Nanobody replacements against a Sphingomonas MPN domain-containing protein

Target, an MPN domain-containing protein from Sphingomonas: MAVILLPEQAGTVLGSSADAIMLFAPLLENLTSEVLQIAHVDPAGALLGLSEAIIGDQDGVDLPIRGIVRDAVLLDASGVILAHNHPSGDPTPSRADLGATRRLGTALRALDIRIVDHLVCGGGHWRSFRALGLL

Starting nanobody, numbered sequentially along the chain: QVKLEESGGGLVQAGGSLRLSCAASGRRSKVLNDGWFRQTPGKERELVAAINVILGLKHYADSVKGRFTISRDNAKSTVYLQMNSLKPEDTAVYYCAALYTTPEGTYWGPGTQVTVSS

Here is the predicted structure of the unmutated complex.
Amino acid sequence: MAVILLPEQAGTVLGSSADAIMLFAPLLENLTSEVLQIAHVDPAGALLGLSEAIIGDQDGVDLPIRGIVRDAVLLDASGVILAHNHPSGDPTPSRADLGATRRLGTALRALDIRIVDHLVCGGGHWRSFRALGLL
Amino acid sequence: QVKLEESGGGLVQAGGSLRLSCAASGRRSKVLNDGWFRQTPGKERELVAAINVILGLKHYADSVKGRFTISRDNAKSTVYLQMNSLKPEDTAVYYCAALYTTPEGTYWGPGTQVTVSS
Repeated sequence: MAVILLPEQAGTVLGSSADAIMLFAPLLENLTSEVLQIAHVDPAGALLGLSEAIIGDQDGVDLPIRGIVRDAVLLDASGVILAHNHPSGDPTPSRADLGATRRLGTALRALDIRIVDHLVCGGGHWRSFRALGLL
Repeated sequence: QVKLEESGGGLVQAGGSLRLSCAASGRRSKVLNDGWFRQTPGKERELVAAINVILGLKHYADSVKGRFTISRDNAKSTVYLQMNSLKPEDTAVYYCAALYTTPEGTYWGPGTQVTVSS
């Protein structure tokens, strides 16, 4: 189930990767395909809302840059946090993940919106683009 | 100010069970998510299990699926981790964490040692 915003979720501060992992992990459990979750945050890292989940196919999840930008602008976000799963169980970012993330970052930077992090879940293990130096 | 306190850790033989509890006290807003992390020396904390309080959705690390169960008693503001079929590789300090809906953010307990002997 994808939800743009639940009232009780608004204002939660996502100040670390652990905070984001705790938010996203229950939303990415038991998936047979790649799913992308997107959180929009203000300058303090407070959660403004979640985009509708984006479901991919066997070739992965394409980043719908238009939709992400639309939601970020409507929510007046200064940052986005991305998370997706690898059904394979390997949380290592793929070349496609890297390329898509860079393209999104270029688009968002033009609007003074940053990618705060991109988290990848596989087998219940998590990797952070920021911790890996990929942002 | 919120305080989280874990209990239920200790020494157990492989194949045994433990139930960890994490009680929240103090002034607090609504909790959004609870989680259990664990850490062994020389490694980063890893997520073991998480629960979204509103939706009831749960997540488990693959290494514990089928053996561990996270649950929450909302009336007592207490989250549990039932740990069955314990293995020596489950030995770690287990931390509870609670993500709140307002600027309080995430609070952590001080951790409880779980030691599984072969």

All structures here are computed models, and the binding outcomes drawn from them are predictions, not measurements.

1. Assuming the binder acquires glutamate 104 to arginine, the complex is predicted to be more stable. This CDR3 glutamate has no steady partner, whereas arginine lies against target Gly11 and Val13 and hydrogen-bonds to the Gly11 backbone. Its longer reach and hydrogen-bond donors probably suit this loop. The variant becomes the parent sequence.

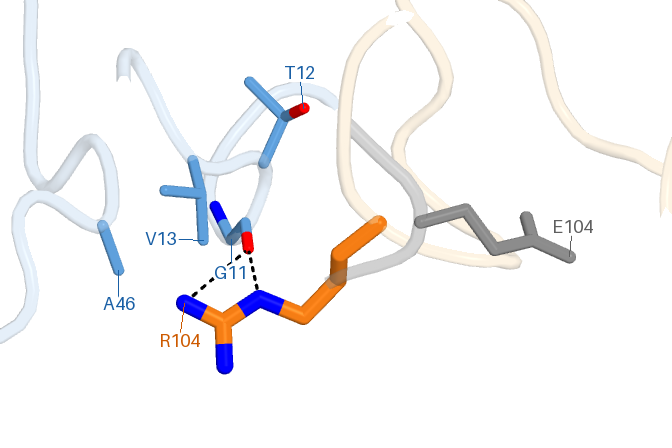
Glutamate 104 to arginine, with the old side chain gray, the new one orange and target Gly11, Thr12, Val13 and Ala46 blue. The close-ups each come from a single predicted structure, whose polar contacts are dashed; the text counts only contacts that most of the models share.

2. Introduced into the parent sequence, leucine 32 to arginine, asparagine 33 to tyrosine, aspartate 34 to glycine and arginine 104 to tyrosine produce a large predicted loss in binding. The variant cannot be placed reliably. The replacements alter CDR1 residues facing target Gln9 and Met22 as well as the CDR3 arginine, so none can be singled out.

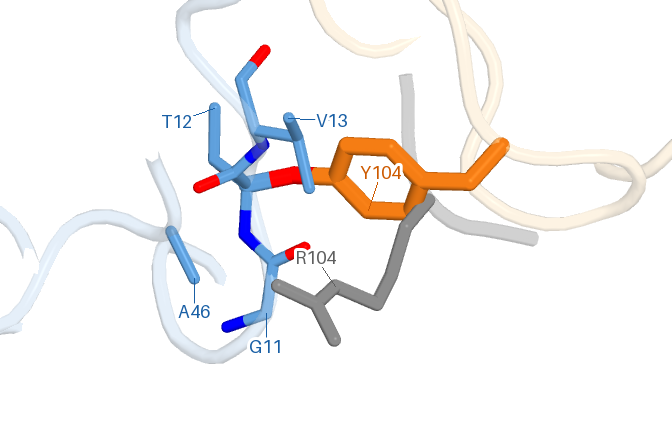
Arginine 104 to tyrosine, beside target Gly11, Thr12 and Val13.

3. Leucine 32 to lysine — predicted call: far worse. Binder Leu32 rests against target Gln9, and with lysine no dependable binding mode emerges. A charge may be poorly tolerated here, though that modest contact hardly explains so large a loss.

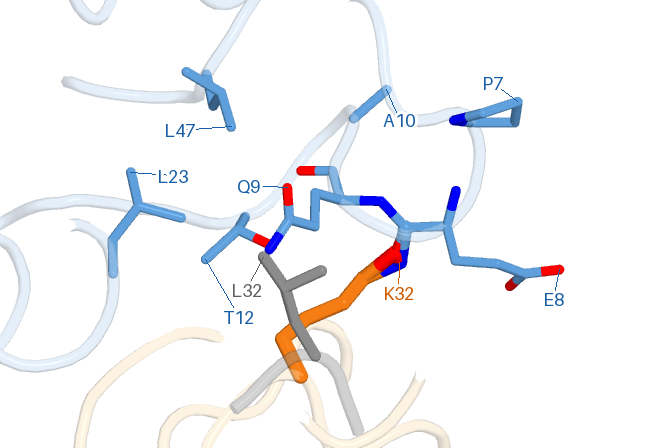
Leucine 32 to lysine, near target Gln9, Thr12 and Leu23.

4. The variant with leucine 32 to tyrosine, aspartate 34 to glutamate, alanine 50 to valine and leucine 99 to tryptophan is predicted to be a much weaker binder than the parent sequence. Its placement is uncertain. All four side chains grow, and crowding is plausible where binder Leu99 fits among target Thr12, Leu14 and Leu23.

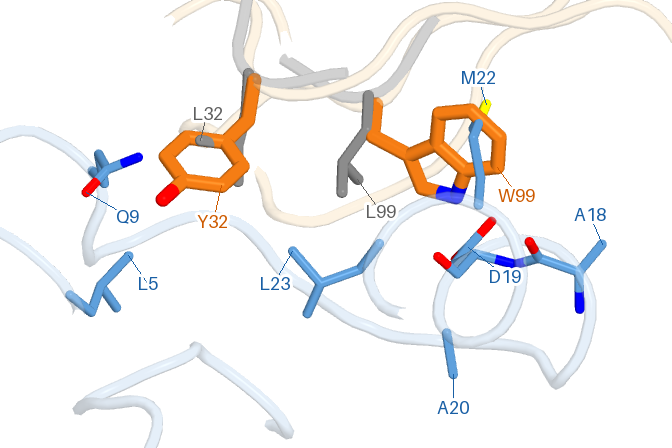
Leucine 99 to tryptophan and leucine 32 to tyrosine, overlaid on the earlier pose near target Gln9, Met22 and Leu23.

5. When introduced into this binder, proline 103 to arginine has essentially no effect on predicted binding. Proline makes no lasting contact, and arginine only grazes target Gly11 and Val13. New hydrogen bonds to target Gly123 and Asp19 may offset binder Arg104 releasing target Gly11. The parent sequence stays.

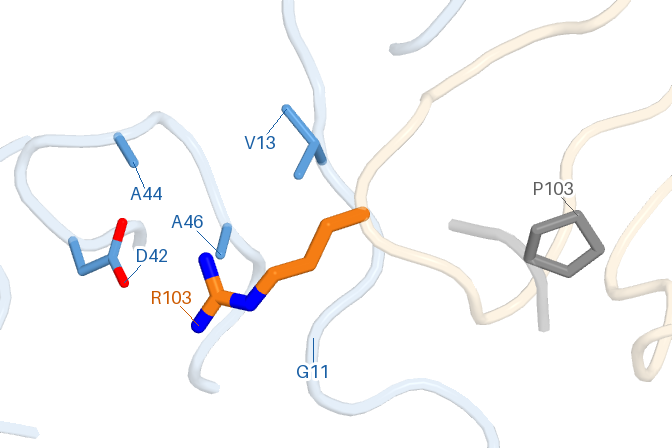
Proline 103 to arginine near target Gly11 and Val13, with the old binder overlaid on the new pose.

6. Assuming the binder acquires asparagine 33 to serine, asparagine 52 to leucine, threonine 102 to glycine and proline 103 to arginine, the complex is expected to be more stable. Binder Ser33 keeps the hydrogen bond to the target Met22 backbone, and Leu52 in CDR2 extends nonpolar contact from target Pro26 to Leu27. Binder Arg103 and Gly105 now pair backbone to backbone with target Val13. Arg103 alone is neutral in step 5, so glycine's flexibility may help this pairing form. All four replacements are carried forward.

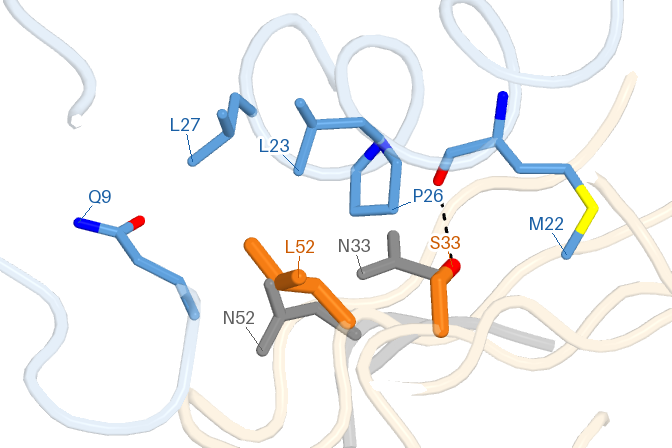
Asparagine 33 to serine and asparagine 52 to leucine, with target Met22, Pro26 and Leu27.

7. Introduced into the parent sequence, lysine 30 to phenylalanine and leucine 57 to isoleucine produce a large loss in computed binding. Phenylalanine still touches target Glu8 but cannot form lysine's salt bridge, while isoleucine retains contact with target Pro26. CDR3 hydrogen bonds to target Thr12 and Val13 also disappear. The missing charge pair is a plausible cause, though not isolated.

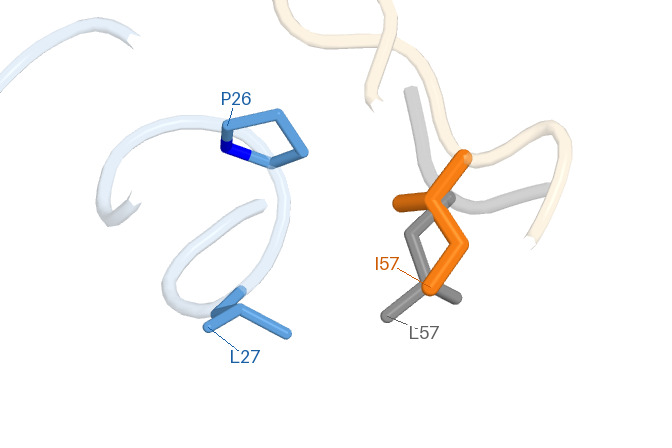
Leucine 57 to isoleucine, beside target Pro26 and Leu27.

8. Leucine 52 to methionine with lysine 58 to asparagine — predicted call: better. Methionine keeps target Pro26 and trades Leu27 for Leu6 and Leu23, suggesting that a flexible nonpolar chain fits this hydrophobic patch. Binder position 58 only skims the target either way, while neighboring His59 gains a hydrogen bond to the target Ala25 backbone. Both replacements join the parent sequence.

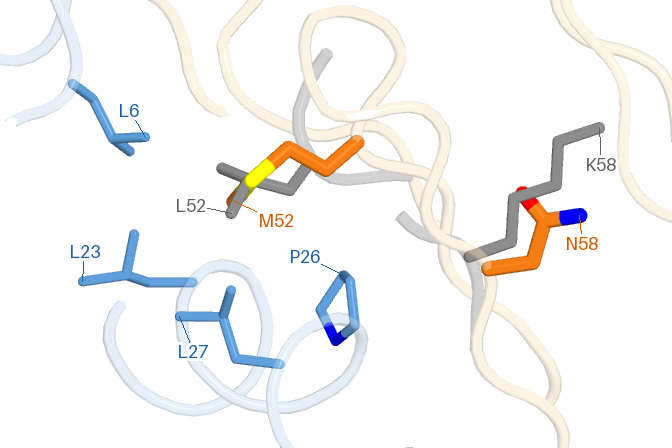
Leucine 52 to methionine and lysine 58 to asparagine, with target Leu6, Leu23, Pro26 and Leu27.

9. The variant with alanine 50 to asparagine and glycine 105 to alanine is a far weaker binder in the model. Asparagine adds a hydrogen bond to the target Met22 backbone, but binder positions 103 and 105 both lose their pairing with target Val13. That pairing may need a backbone shape most accessible to glycine.

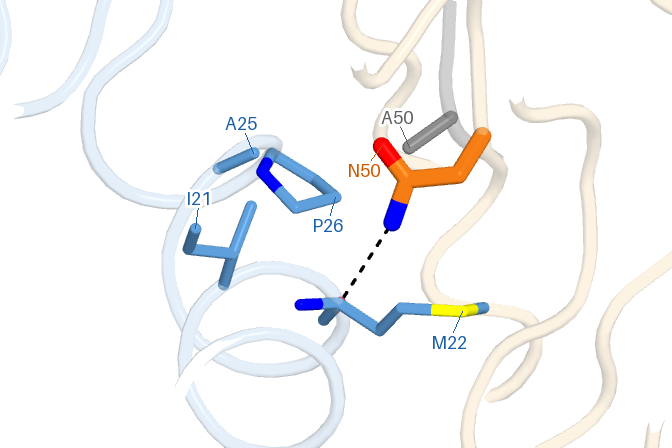
Alanine 50 to asparagine, among target Ile21, Met22, Ala25 and Pro26.

10. When introduced into this binder, serine 33 to lysine, aspartate 34 to glycine, leucine 55 to valine and leucine 99 to histidine severely impair predicted binding. No trustworthy arrangement results. Binder Ser33 and Leu99 both meet target Met22, whose nonpolar side chain may not accommodate a long charged neighbor and a polar ring. Valine may also fall short of target Leu6.

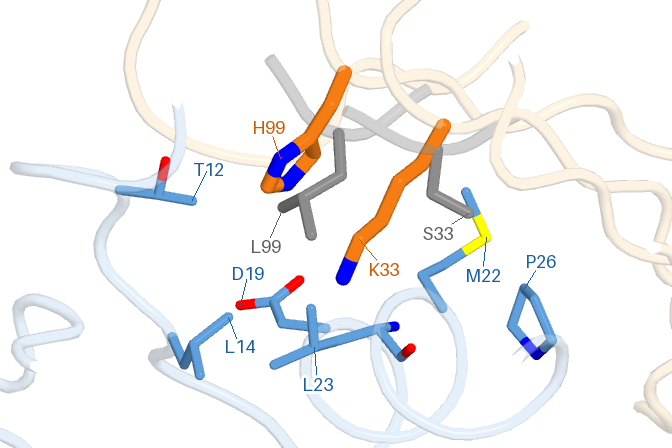
Leucine 99 to histidine and serine 33 to lysine, overlaid on the earlier pose near target Thr12, Leu14 and Met22.

11. Assuming the binder acquires serine 33 to alanine, methionine 52 to leucine, threonine 101 to asparagine and arginine 103 to tryptophan, the complex is predicted to be far less stable. Alanine loses the hydrogen bond to target Met22, leucine the contact with target Leu6, and tryptophan the pairing with target Val13. The binder shifts, and asparagine's new bonds to target Ala10 and Gly11 apparently cannot compensate.

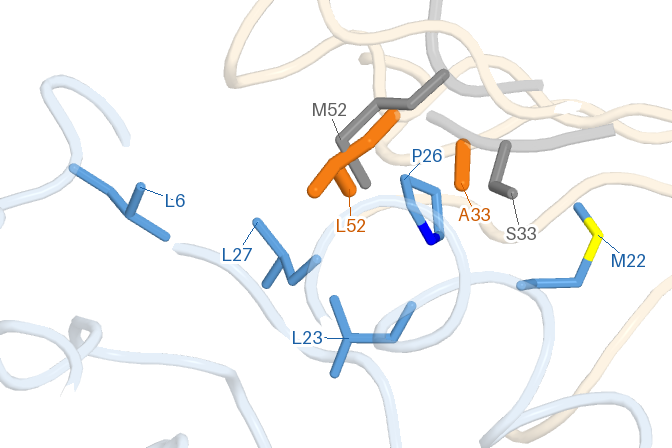
Methionine 52 to leucine and serine 33 to alanine, with target Leu6, Met22, Leu23 and Pro26.

12. Introduced into the parent sequence, tyrosine 100 to asparagine and arginine 104 to tryptophan produce a steep loss in modeled binding. Binder position 100 remains only lightly in touch with target Thr12. Tryptophan gives up arginine's contact with target Val13, and the flanking backbone bonds to that residue vanish, suggesting that CDR3 loosens.

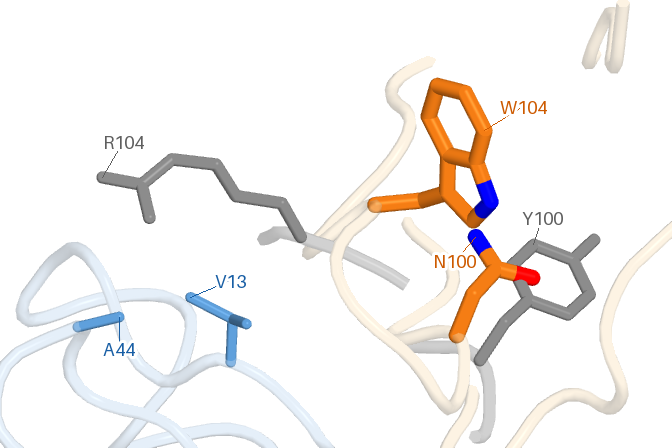
Arginine 104 to tryptophan and tyrosine 100 to asparagine, with target Val13 and Ala44.

13. Threonine 101 to arginine with arginine 104 to proline — predicted call: worse. Threonine sits against target Glu8, whereas the incoming arginine merely brushes it, forming no salt bridge despite the opposite charge. Proline loses the contact with target Val13. Either loss could contribute.

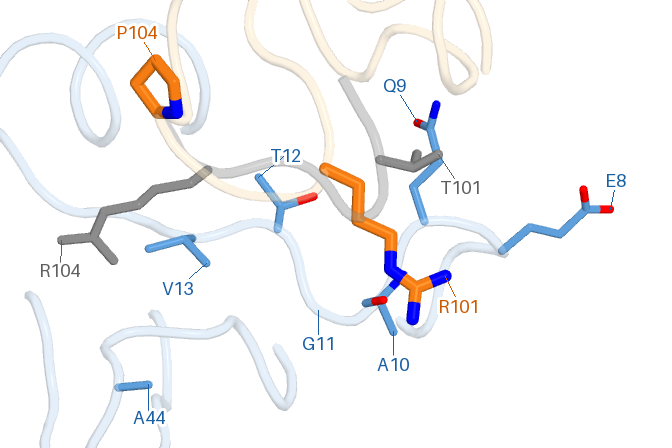
Threonine 101 to arginine and arginine 104 to proline, along target Glu8 through Val13.

14. The variant with isoleucine 54 to leucine, alanine 97 to valine, tyrosine 100 to leucine and glycine 105 to serine is predicted to be a weaker binder. Binder position 54 stays disengaged, 97 still meets target Met22, and 100 gains a backbone bond to target Thr12. As in step 9, binder positions 103 and 105 stop pairing with target Val13, although a new backbone bond from Arg104 may soften the loss.

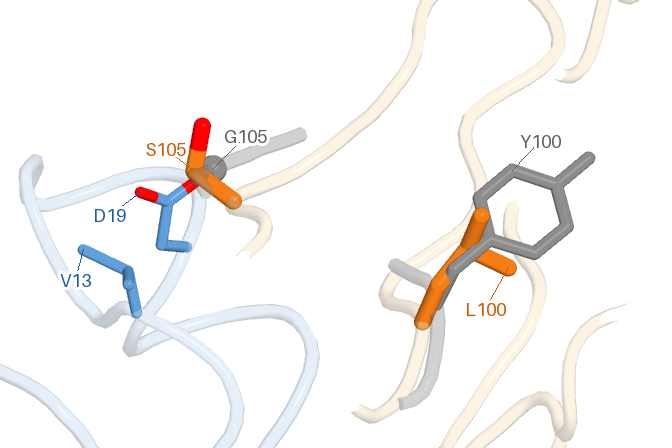
Glycine 105 to serine and tyrosine 100 to leucine, with target Val13 and Asp19.

15. When introduced into this binder, threonine 106 to leucine leaves predicted binding about the same. Leucine keeps the backbone bond to target Asp19 and exchanges the hydroxyl's hydrogen bond for packing against target Ala18, Asp19 and Met22. Binder Ala97 and Leu99 lose touch with target Met22, so gains and losses seem to cancel. Threonine is retained.

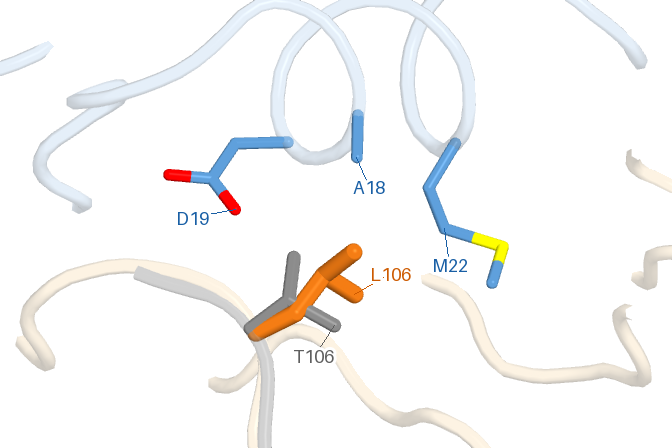
Threonine 106 to leucine, beside target Ala18, Asp19 and Met22.

16. Assuming the binder acquires serine 33 to phenylalanine, isoleucine 51 to tyrosine, arginine 103 to methionine and arginine 104 to tryptophan, the complex is expected to be much less stable. The model finds no convincing fit. Phenylalanine lacks serine's hydroxyl and may crowd target Met22, while both arginines beside target Val13 are gone, leaving the cause unresolved.

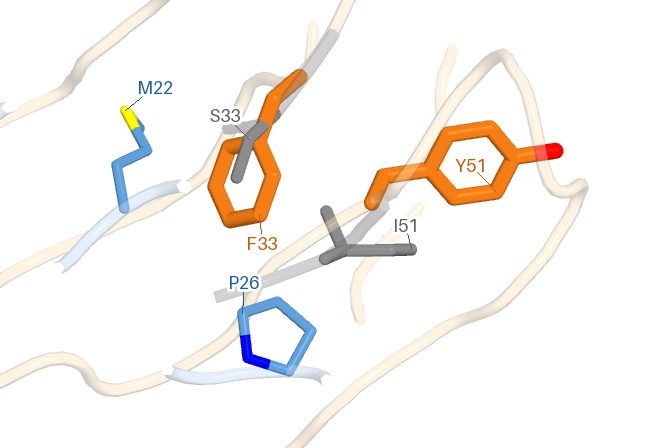
Serine 33 to phenylalanine and isoleucine 51 to tyrosine, near target Met22 and Pro26.

The best design comes from step 8 and is predicted to bind far better than the start. It carries Ser33, Met52, Asn58, Gly102, Arg103 and Arg104.

Final sequence: QVKLEESGGGLVQAGGSLRLSCAASGRRSKVLSDGWFRQTPGKERELVAAIMVILGLNHYADSVKGRFTISRDNAKSTVYLQMNSLKPEDTAVYYCAALYTGRRGTYWGPGTQVTVSS

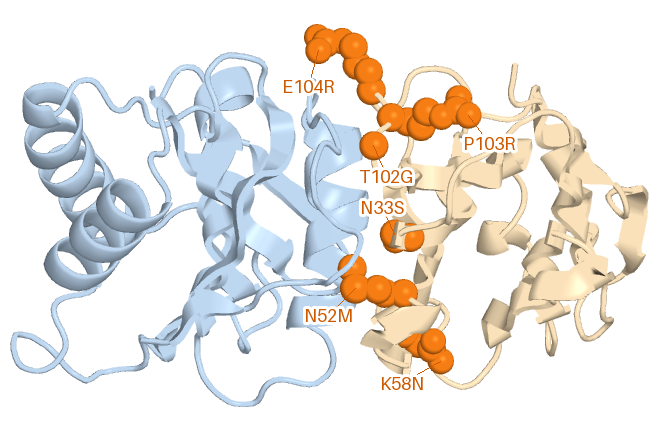
The final complex, with the target pale blue, the binder pale orange and side chains that differ from the start as orange spheres.

For this target, the predictions favor nonpolar cover over its helical Met22, Leu23 and Pro26 and nearby Leu6. The binder supplies this through a flexible Met52, leucines at 32, 55, 57 and 99, a small Ala50 and framework Phe37. A compact hydrogen-bond donor at binder position 33 suits the target Met22 backbone.

They also favor a CDR3 that pairs backbone to backbone with target Val13, with glycines at 102 and 105 flanking arginines at 103 and 104. Polar partners complete the site: binder Lys30 for target Glu8, binder His59 and Lys65 for target Glu29, and the backbone of binder position 106 for target Asp19.

The predictions disfavor lysine at binder position 32. On the less certain evidence of combined replacements, they also argue against bulky residues at 33, rings at 99 or 104, any side chain at 105 and loss of the positive charge at 30.